# Shaping a nanobody against an AlpA family regulator

The starting design is a nanobody modelled against a largely helical surface of an AlpA family transcriptional regulator from Acinetobacter.

Target sequence: MRKLRLTKKEVCYMLSIKADKLRKLIIEDETFPRPIKDGQNRQSPVYFDLNAIEAWWQSRLENSLNNYV

Starting nanobody: QVQLVESGGGLVQPGGSLRLSCAASGFTLSEHFIIWVRQAPGKGPEWIAYIIKLISYTRDDSTKGRFTISRDNAKNTLYLQMTSLKPEDTALYYCARVDVFSGEFEYRGPGTQVTVSS

Computed backbone of the complex, before any changes:
């Protein structure tokens, strides 16, 4: 089943990373998709757009290849 | 020690098929991002295919559905099945382990040459 949005846990599973690595990506990589709050308060759940995550990863691969040459 | 070793390349006629293998040792292949990359003479490297969990991704703009990636976890080996090969597919094919934080290629194999010529 293709979901349009992912939780933090689901992003970690998809990218094969731990929660700490996801946190560092969000904080340190301004190109990484921004989490979106599902509500207006501090404890509202956050999610990520699936298509944005896929596009980010493929763009990152392209950049790494172009720089690796 | 971590190693990636490719095999299965060679000289093949246009329209032919090859199956490349990438044997991993020193780490569990399914726990890392391993990608197939090719580099033709005078050109930059081009990613070809990778697997995230059970979902396969291939670069459709250049391979046009002719390449299929698969993984055998028991053999710790990644495969690239290539069909309908064309002269423009001539390149050194290698697999690489990529670190998502740094964007660096952590390890790569020496590659296996694929030459498509009459």
């Amino acid at each position: 089943m293709r979901k349009l949005r992912l939780t933090k846990k689901e992003v970690c599973y998809m990218l094969s990373i731990k929660a700490d690595k996801l946190r560092k990506l969000i904080i340190e990589d301004e190109t990484f998709p921004r989490p979106i709050k599902d509500g207006q308060n501090r404890q509202s759940p956050v999610y990520f757009d699936l298509n944005a995550i896929e596009a980010w990863w493929q763009s990152r691969l392209e950049n790494s290849l172009n720089n690796y040459v | 020690q971590v190693q990636l070793v490719e095999s299965g390349g060679g000289l093949v006629q246009p329209g032919g098929s090859l199956r490349l293998s990438c044997a991993a040792s020193g780490f569990t292949l399914s726990e890392h991002f391993i990608i197939w990359v090719r580099q033709a003479p005078g050109k930059g490297p081009e990613w070809i295919a990778y697997i995230i969990k059970l979902i396969s991704y291939t670069r459709d703009d250049s391979t046009k559905g002719r390449f299929t990636i698969s993984r055998d976890n028991a053999k710790n080996t990644l495969y690239l099945q290539m069909t309908s090969l064309k002269p423009e597919d001539t390149a050194l094919y290698y697999c690489a382990r990529v670190d998502v934080f740094s964007g660096e290629f952590e390890y790569r194999g020496p590659g296996t040459q694929v030459t498509v010529s009459s």

Every structure and binding outcome here comes from computation, not experiment. Numbering runs sequentially along each chain, and residues belong to the nanobody unless marked as the target's.

F33, Y50 and V100, one from each CDR loop, gather around target W57. From the framework, W47 lies across target Q58, L61 and L65, while R59 forms a salt bridge with target E62.

## 1. Y50N/F101V/F105E

Y50 touches target W57 and Q58, F101 target K21 and L25, and F105 target L65 and Y68. What happens without these three rings?

The variant is predicted to weaken binding. No reliable pose emerges, so lost packing is only a possible cause.

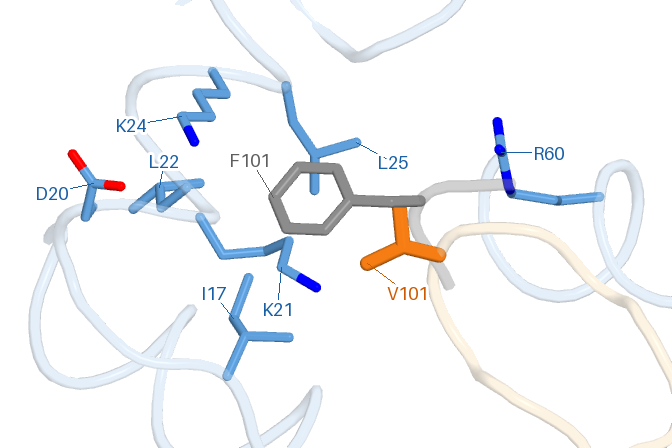
F101V near target K21 and L25, with the old side chain gray, the new one orange and target residues blue. Only one of the repeated predictions is pictured each time, with dashes for its possible hydrogen bonds; the description keeps to bonds found in a majority of the models.

## 2. K53L/V100Y/F101W

K53 meets target Y13 and S16, V100 target W57, and F101 target K21 and L25. What comes of removing a charge and enlarging CDR3?

Predicted binding weakens. The loop may be crowded, but the pose is too uncertain to tell.

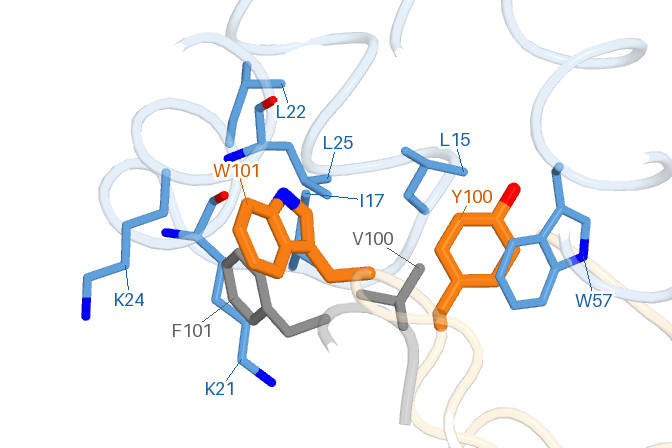
V100Y/F101W laid onto the baseline pose, near target K21, L25 and W57.

## 3. V100P/F105I

V100 rests on target W57, and F105 on target L65 and Y68. How do proline and isoleucine compare?

They are predicted to strengthen binding, and this variant becomes the baseline for further mutations. P100 touches target S16, I105 keeps both partners, and the E104 backbone gains a hydrogen bond to target S64. Proline may steady the loop, though either mutation could be responsible.

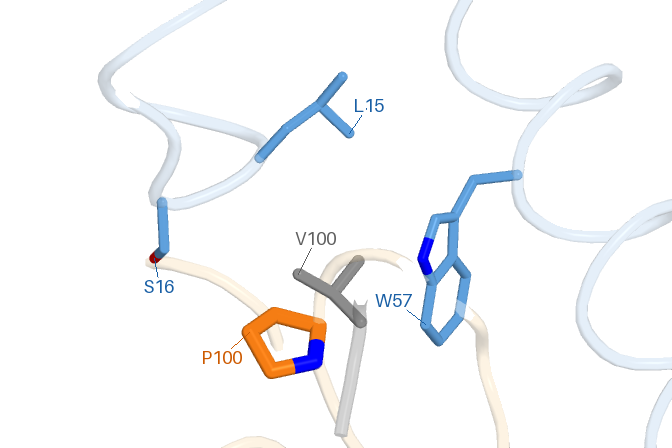
V100P near target S16 and W57, with the old binder laid onto the new pose.

## 4. I35M/V98F/S102W

I35 touches target L61, V98 touches target W57, and S102 grazes target R60 and S64. How does the interface take longer or bulkier side chains?

Binding is predicted to weaken greatly. Overpacking is plausible, but there is no dependable pose to show it.

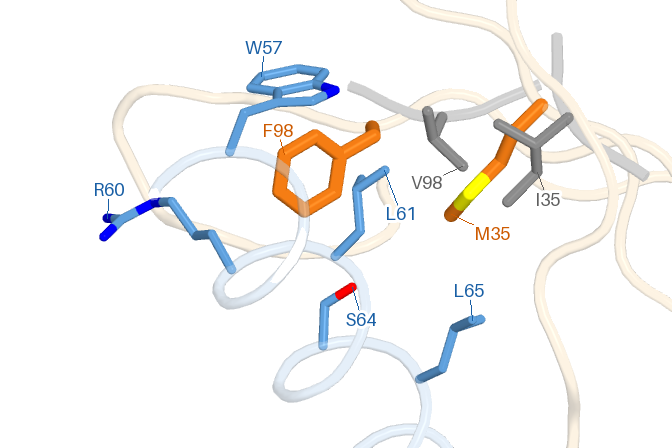
I35M/V98F near target W57 and L61.

## 5. G103N/E104N

G103 and E104 both hydrogen-bond to target S64 through their backbones. What do two asparagines change?

The pair is predicted to weaken binding. N103 keeps its bond and adds one to target R60, while N104 loses its own. The new, possibly exposed bond may not repay that loss.

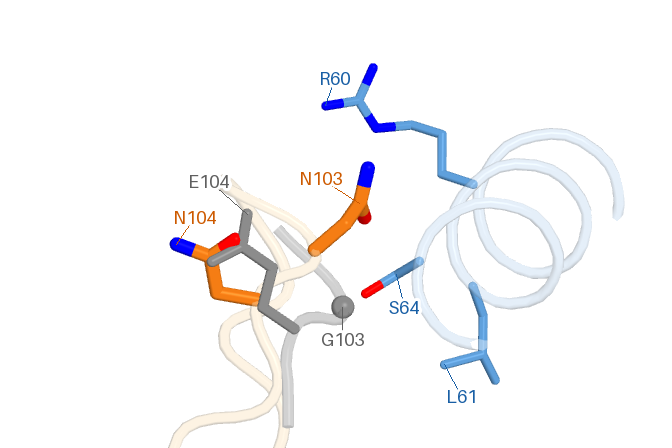
G103N/E104N beside target R60 and S64.

## 6. Y50R/Y57E/S102L

Y50 contacts target W57 and Q58, Y57 bonds to target E54, and S102 skims target R60 and S64. Suppose the tyrosines become charged and the serine hydrophobic?

Predicted binding falls sharply, leaving no trustworthy pose. Glutamate may repel target E54, and arginine may replace the ring's packing poorly.

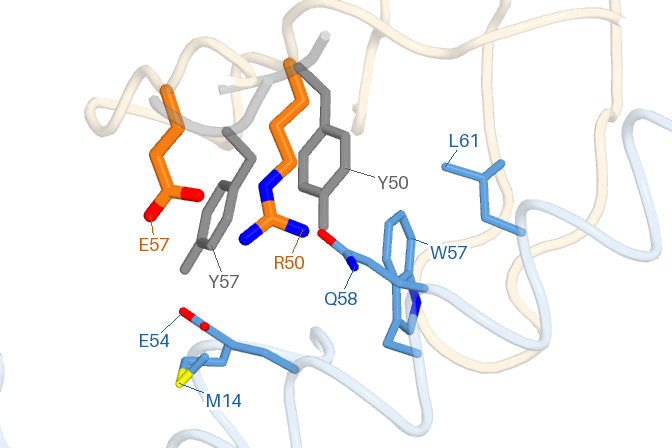
Y50R/Y57E near target E54, W57 and Q58.

## 7. K53Q/F101Q/I105F

K53 leans on target Y13, F101 on target K21, L25 and R60, and I105 on target L65 and Y68. What follows from two glutamines and a restored phenylalanine?

The combination is predicted to weaken binding. With the pose unresolved, contacts cannot explain why.

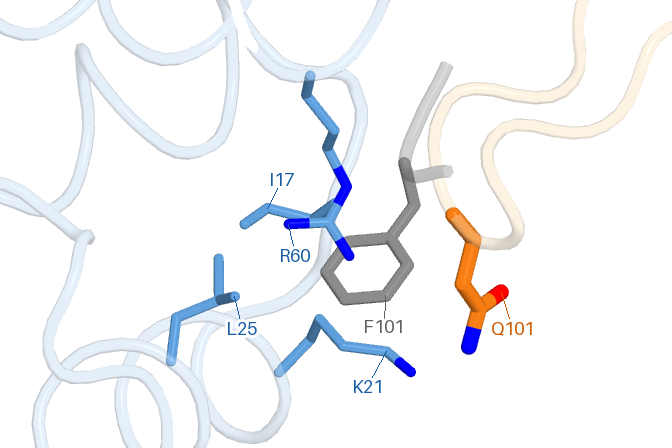
F101Q laid onto the baseline pose, near target K21, L25 and R60.

## 8. F33V/F101S/G103A

F33 touches target W57, F101 covers target K21, L25 and R60, and G103 bonds to target S64. What if two rings go and glycine gains a methyl group?

Binding is predicted to strengthen, making this the baseline. V33 still touches target W57, and S101 makes only glancing contacts. A103 keeps the backbone bond and nestles against target W57, R60 and L61, while the S102 backbone bonds to target R60. The methyl may fill a small hollow, although its effect is not isolated.

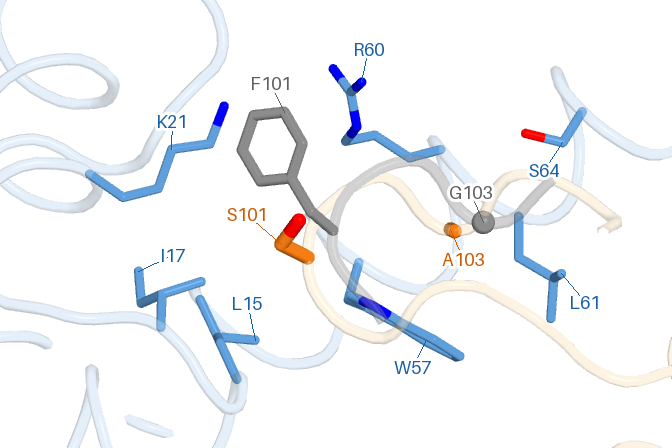
F101S/G103A among target K21, W57, R60 and L61.

## 9. V33A/I55S/S102T

V33 touches target W57, I55 has no lasting partner, and S102 bonds to target R60. What does trimming the first two and branching the third do?

It is predicted to weaken binding. T102 retains the backbone bond and S55 stays free, but A33 no longer reaches target W57, which may contribute.

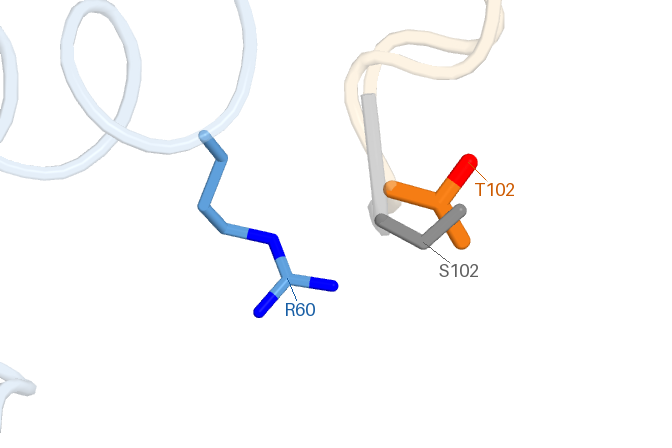
S102T beside target R60.

## 10. I35F/Y57N/S101M

I35 meets target L61, Y57 bonds to target E54, and S101 brushes target I17 and its surroundings. How does redistributing their bulk play out?

The prediction is much weaker binding. F35 adds target L65 and M101 reaches target I17 and L25, but N57 loses the hydrogen bond and I105 leaves target L65. Those losses, or crowding at position 35, may outweigh the gains.

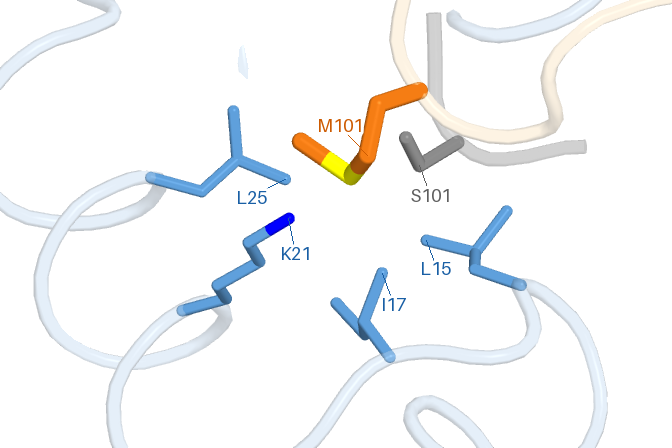
S101M near target I17 and L25.

## 11. V98I/S101W/A103Q

V98 touches target W57, S101 sits loosely near target I17, and A103 fits against target W57, R60 and L61. What happens when all three grow?

Predicted binding weakens despite added contacts. W101 covers target I17, K21 and L25, and Q103 bonds to target W57 and R60. However, P100 and S102 lose backbone hydrogen bonds, suggesting that bulk unseats the loop.

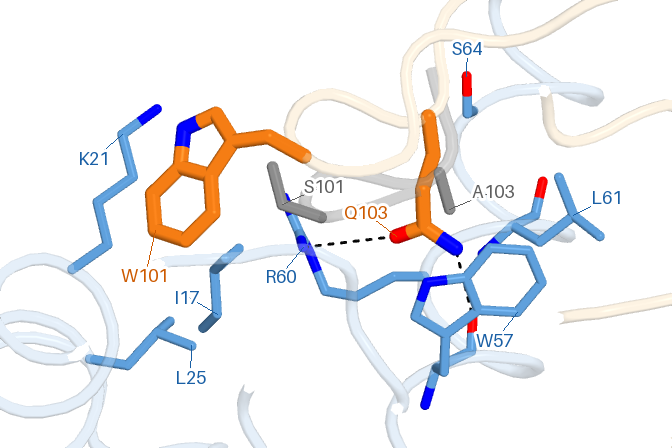
S101W/A103Q near target I17, L25, W57 and R60.

## 12. I52L/K53G/S102T

I52 touches target W57, K53 target Y13 and S16, and S102 target R60. Where does reshaping CDR2, with threonine at 102, lead?

This variant is predicted to strengthen binding and becomes the baseline. L52 spans target M14 and W57, and G53 forms a backbone-to-backbone hydrogen bond with target M14. T102 hardly engages, so a closer fit of CDR2 is the likelier explanation.

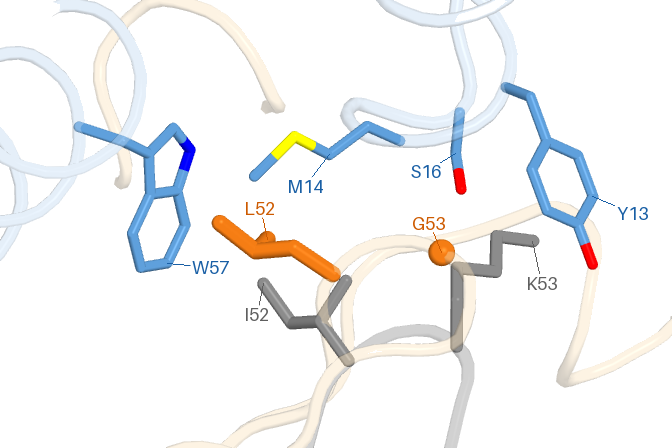
I52L/K53G near target Y13, M14 and W57.

## 13. H32Y/V33A/A103P

H32 grazes target S16, V33 touches target W57, and A103 both packs beside it and bonds to target S64. How do tyrosine, alanine and proline fare?

Together they are predicted to weaken binding. A33 keeps its contact and Y32 finds no steady one. P103 still packs but loses the bond, plausibly because proline has no backbone NH. G53 also loses its bond to target M14.

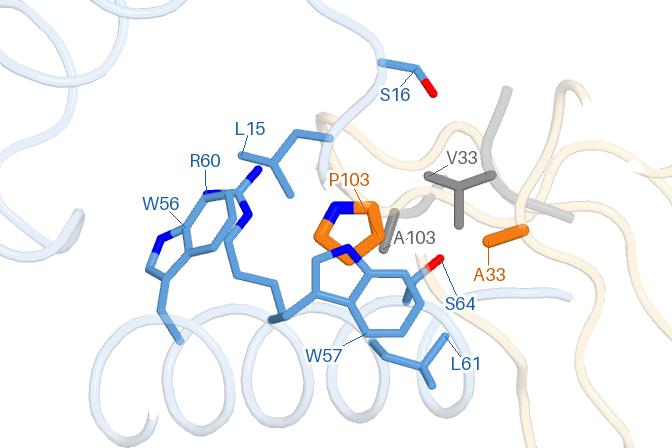
V33A/A103P near target W57, R60 and S64.

## 14. S30T/I35T/T102H

S30 only skirts target S16, I35 target W57 and L61, and T102 target R60 and S64. How much do such light contacts matter?

Binding is predicted to weaken substantially. H102 settles against target L25 and R60, while S101 loses target K21 and L25. Histidine may displace its neighbour, and polar T35 may give the nanobody poorer internal support.

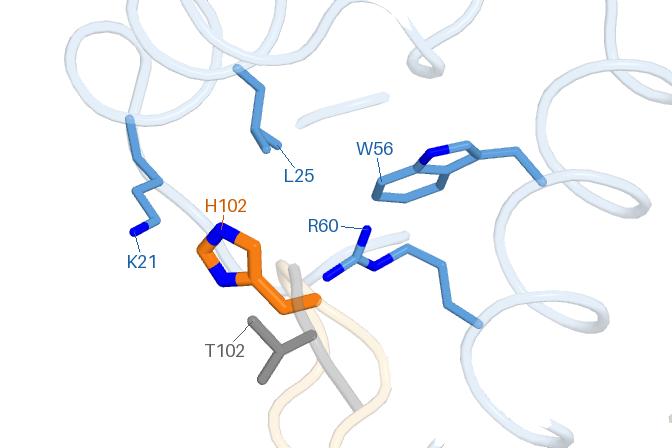
T102H near target K21, L25 and R60.

## 15. V33M/L52K/L54V

V33 touches target W57, L52 target M14 and W57, and L54 target Y13. What happens when this patch is reshaped around a lysine?

Predicted binding drops steeply, and the pose shifts. K52 bonds to target Y13 and S16, but V54 disengages and G53 loses its backbone bond. A charge probably suits leucine's hydrophobic site poorly.

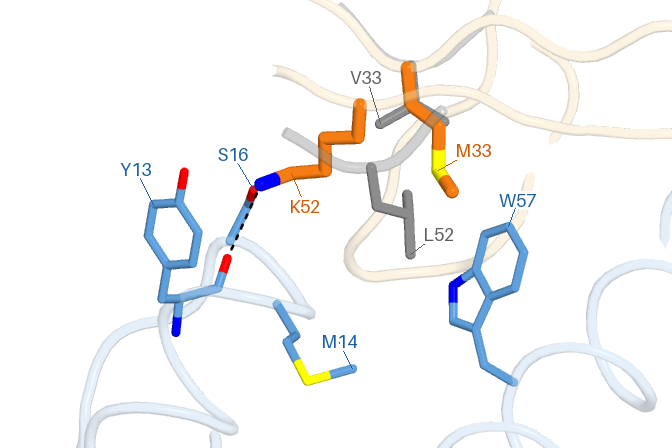
V33M/L52K near target Y13, S16 and W57, with the old binder laid onto the new pose.

## 16. V33T/S101E/I105Y

V33 meets target W57, S101 bonds to target K21, and I105 touches target Y68. What does greater polarity bring?

It is predicted to weaken binding. Y105 gains contacts, but E101 forms no salt bridge with target K21, and P100 loses its backbone bond to target W57. The larger residues may disturb CDR3.

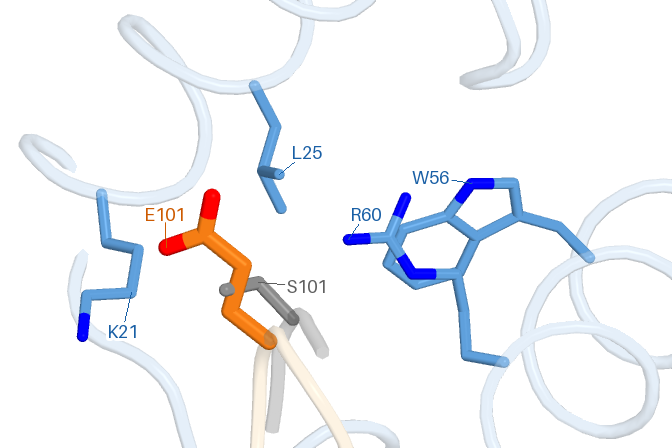
S101E near target K21, L25 and R60.

## 17. V33L/E104Q

V33 lies against target W57, while E104 scarcely reaches target S64. What difference do an extra carbon and a neutral amide make?

Predicted binding is essentially unchanged, so the baseline stays. L33 adds target L15 and S16, while P100 loses its bond to target W57. These effects may cancel.

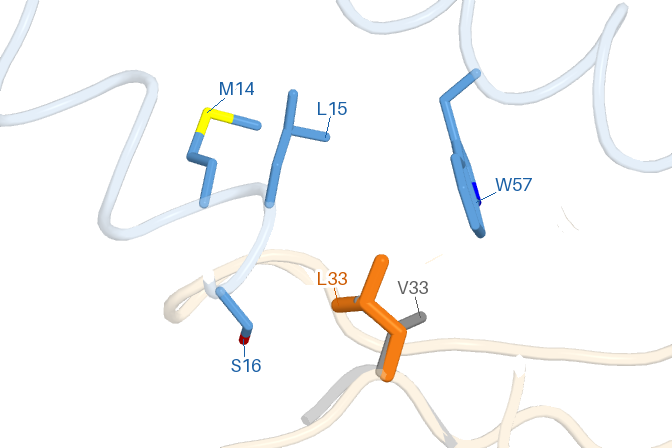
V33L near target L15, S16 and W57.

## 18. E31D/Y57T/P100A

E31 brushes target S16, Y57 packs and bonds with target E54, and P100 contacts target I17 and W57. What if each shrinks?

The variant is predicted to weaken binding. T57 keeps only the hydrogen bond, A100 moves to target L15, and V98 and S101 lose contacts. Proline may have been holding CDR3 in shape.

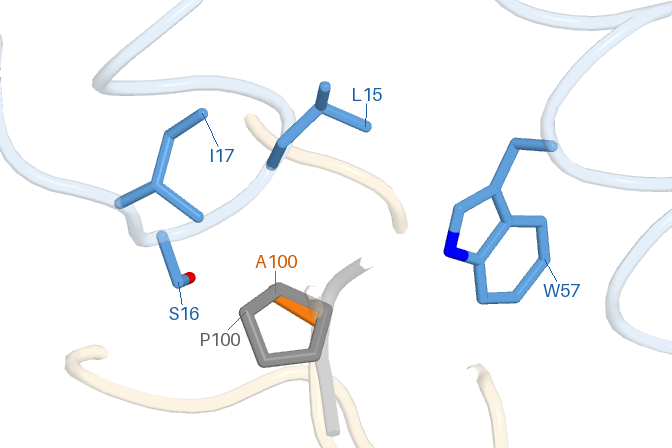
P100A near target L15, I17 and W57.

## What this target wants from a binder

The best design is variant 12, carrying F33V/I52L/K53G/V100P/F101S/S102T/G103A/F105I. It has a confidently modelled interface and is predicted to bind far more strongly than the start.

Final nanobody: QVQLVESGGGLVQPGGSLRLSCAASGFTLSEHVIIWVRQAPGKGPEWIAYILGLISYTRDDSTKGRFTISRDNAKNTLYLQMTSLKPEDTALYYCARVDPSTAEIEYRGPGTQVTVSS

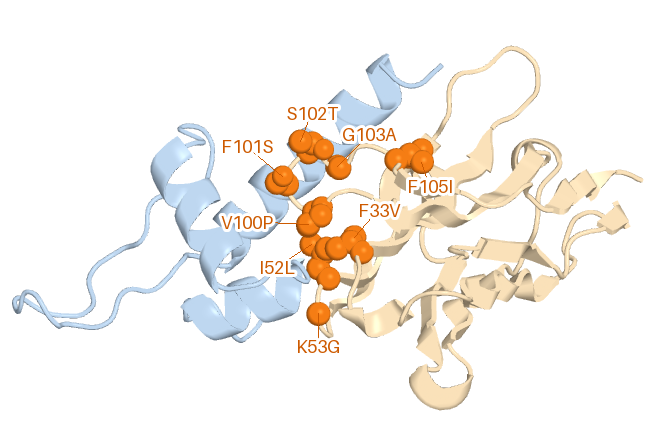
The final complex, with the target pale blue, the binder pale orange and mutated side chains as orange spheres.

The predictions favor surrounding target W57 with V33, Y50, L52, V98 and A103, with leucine also tolerated at 33. Along the same helix, W47 covers target L61 and L65, R59 pairs with target E62, and Y57 offers target E54 both a ring and a hydrogen bond.

They also favor compact loop residues that let the backbone bond: G53 to target M14, P100 to target W57 and A103 to target S64. Small, polar S101 meets target K21, and aliphatic I105 meets target Y68.

Because mutations come in groups, individual preferences remain inferences. Still, the predictions argue against replacing I35, Y50 or Y57, placing a charge at 52, or adding bulk at 101 to 103. Extra side-chain contacts often fail to improve predicted binding when backbone hydrogen bonds are lost.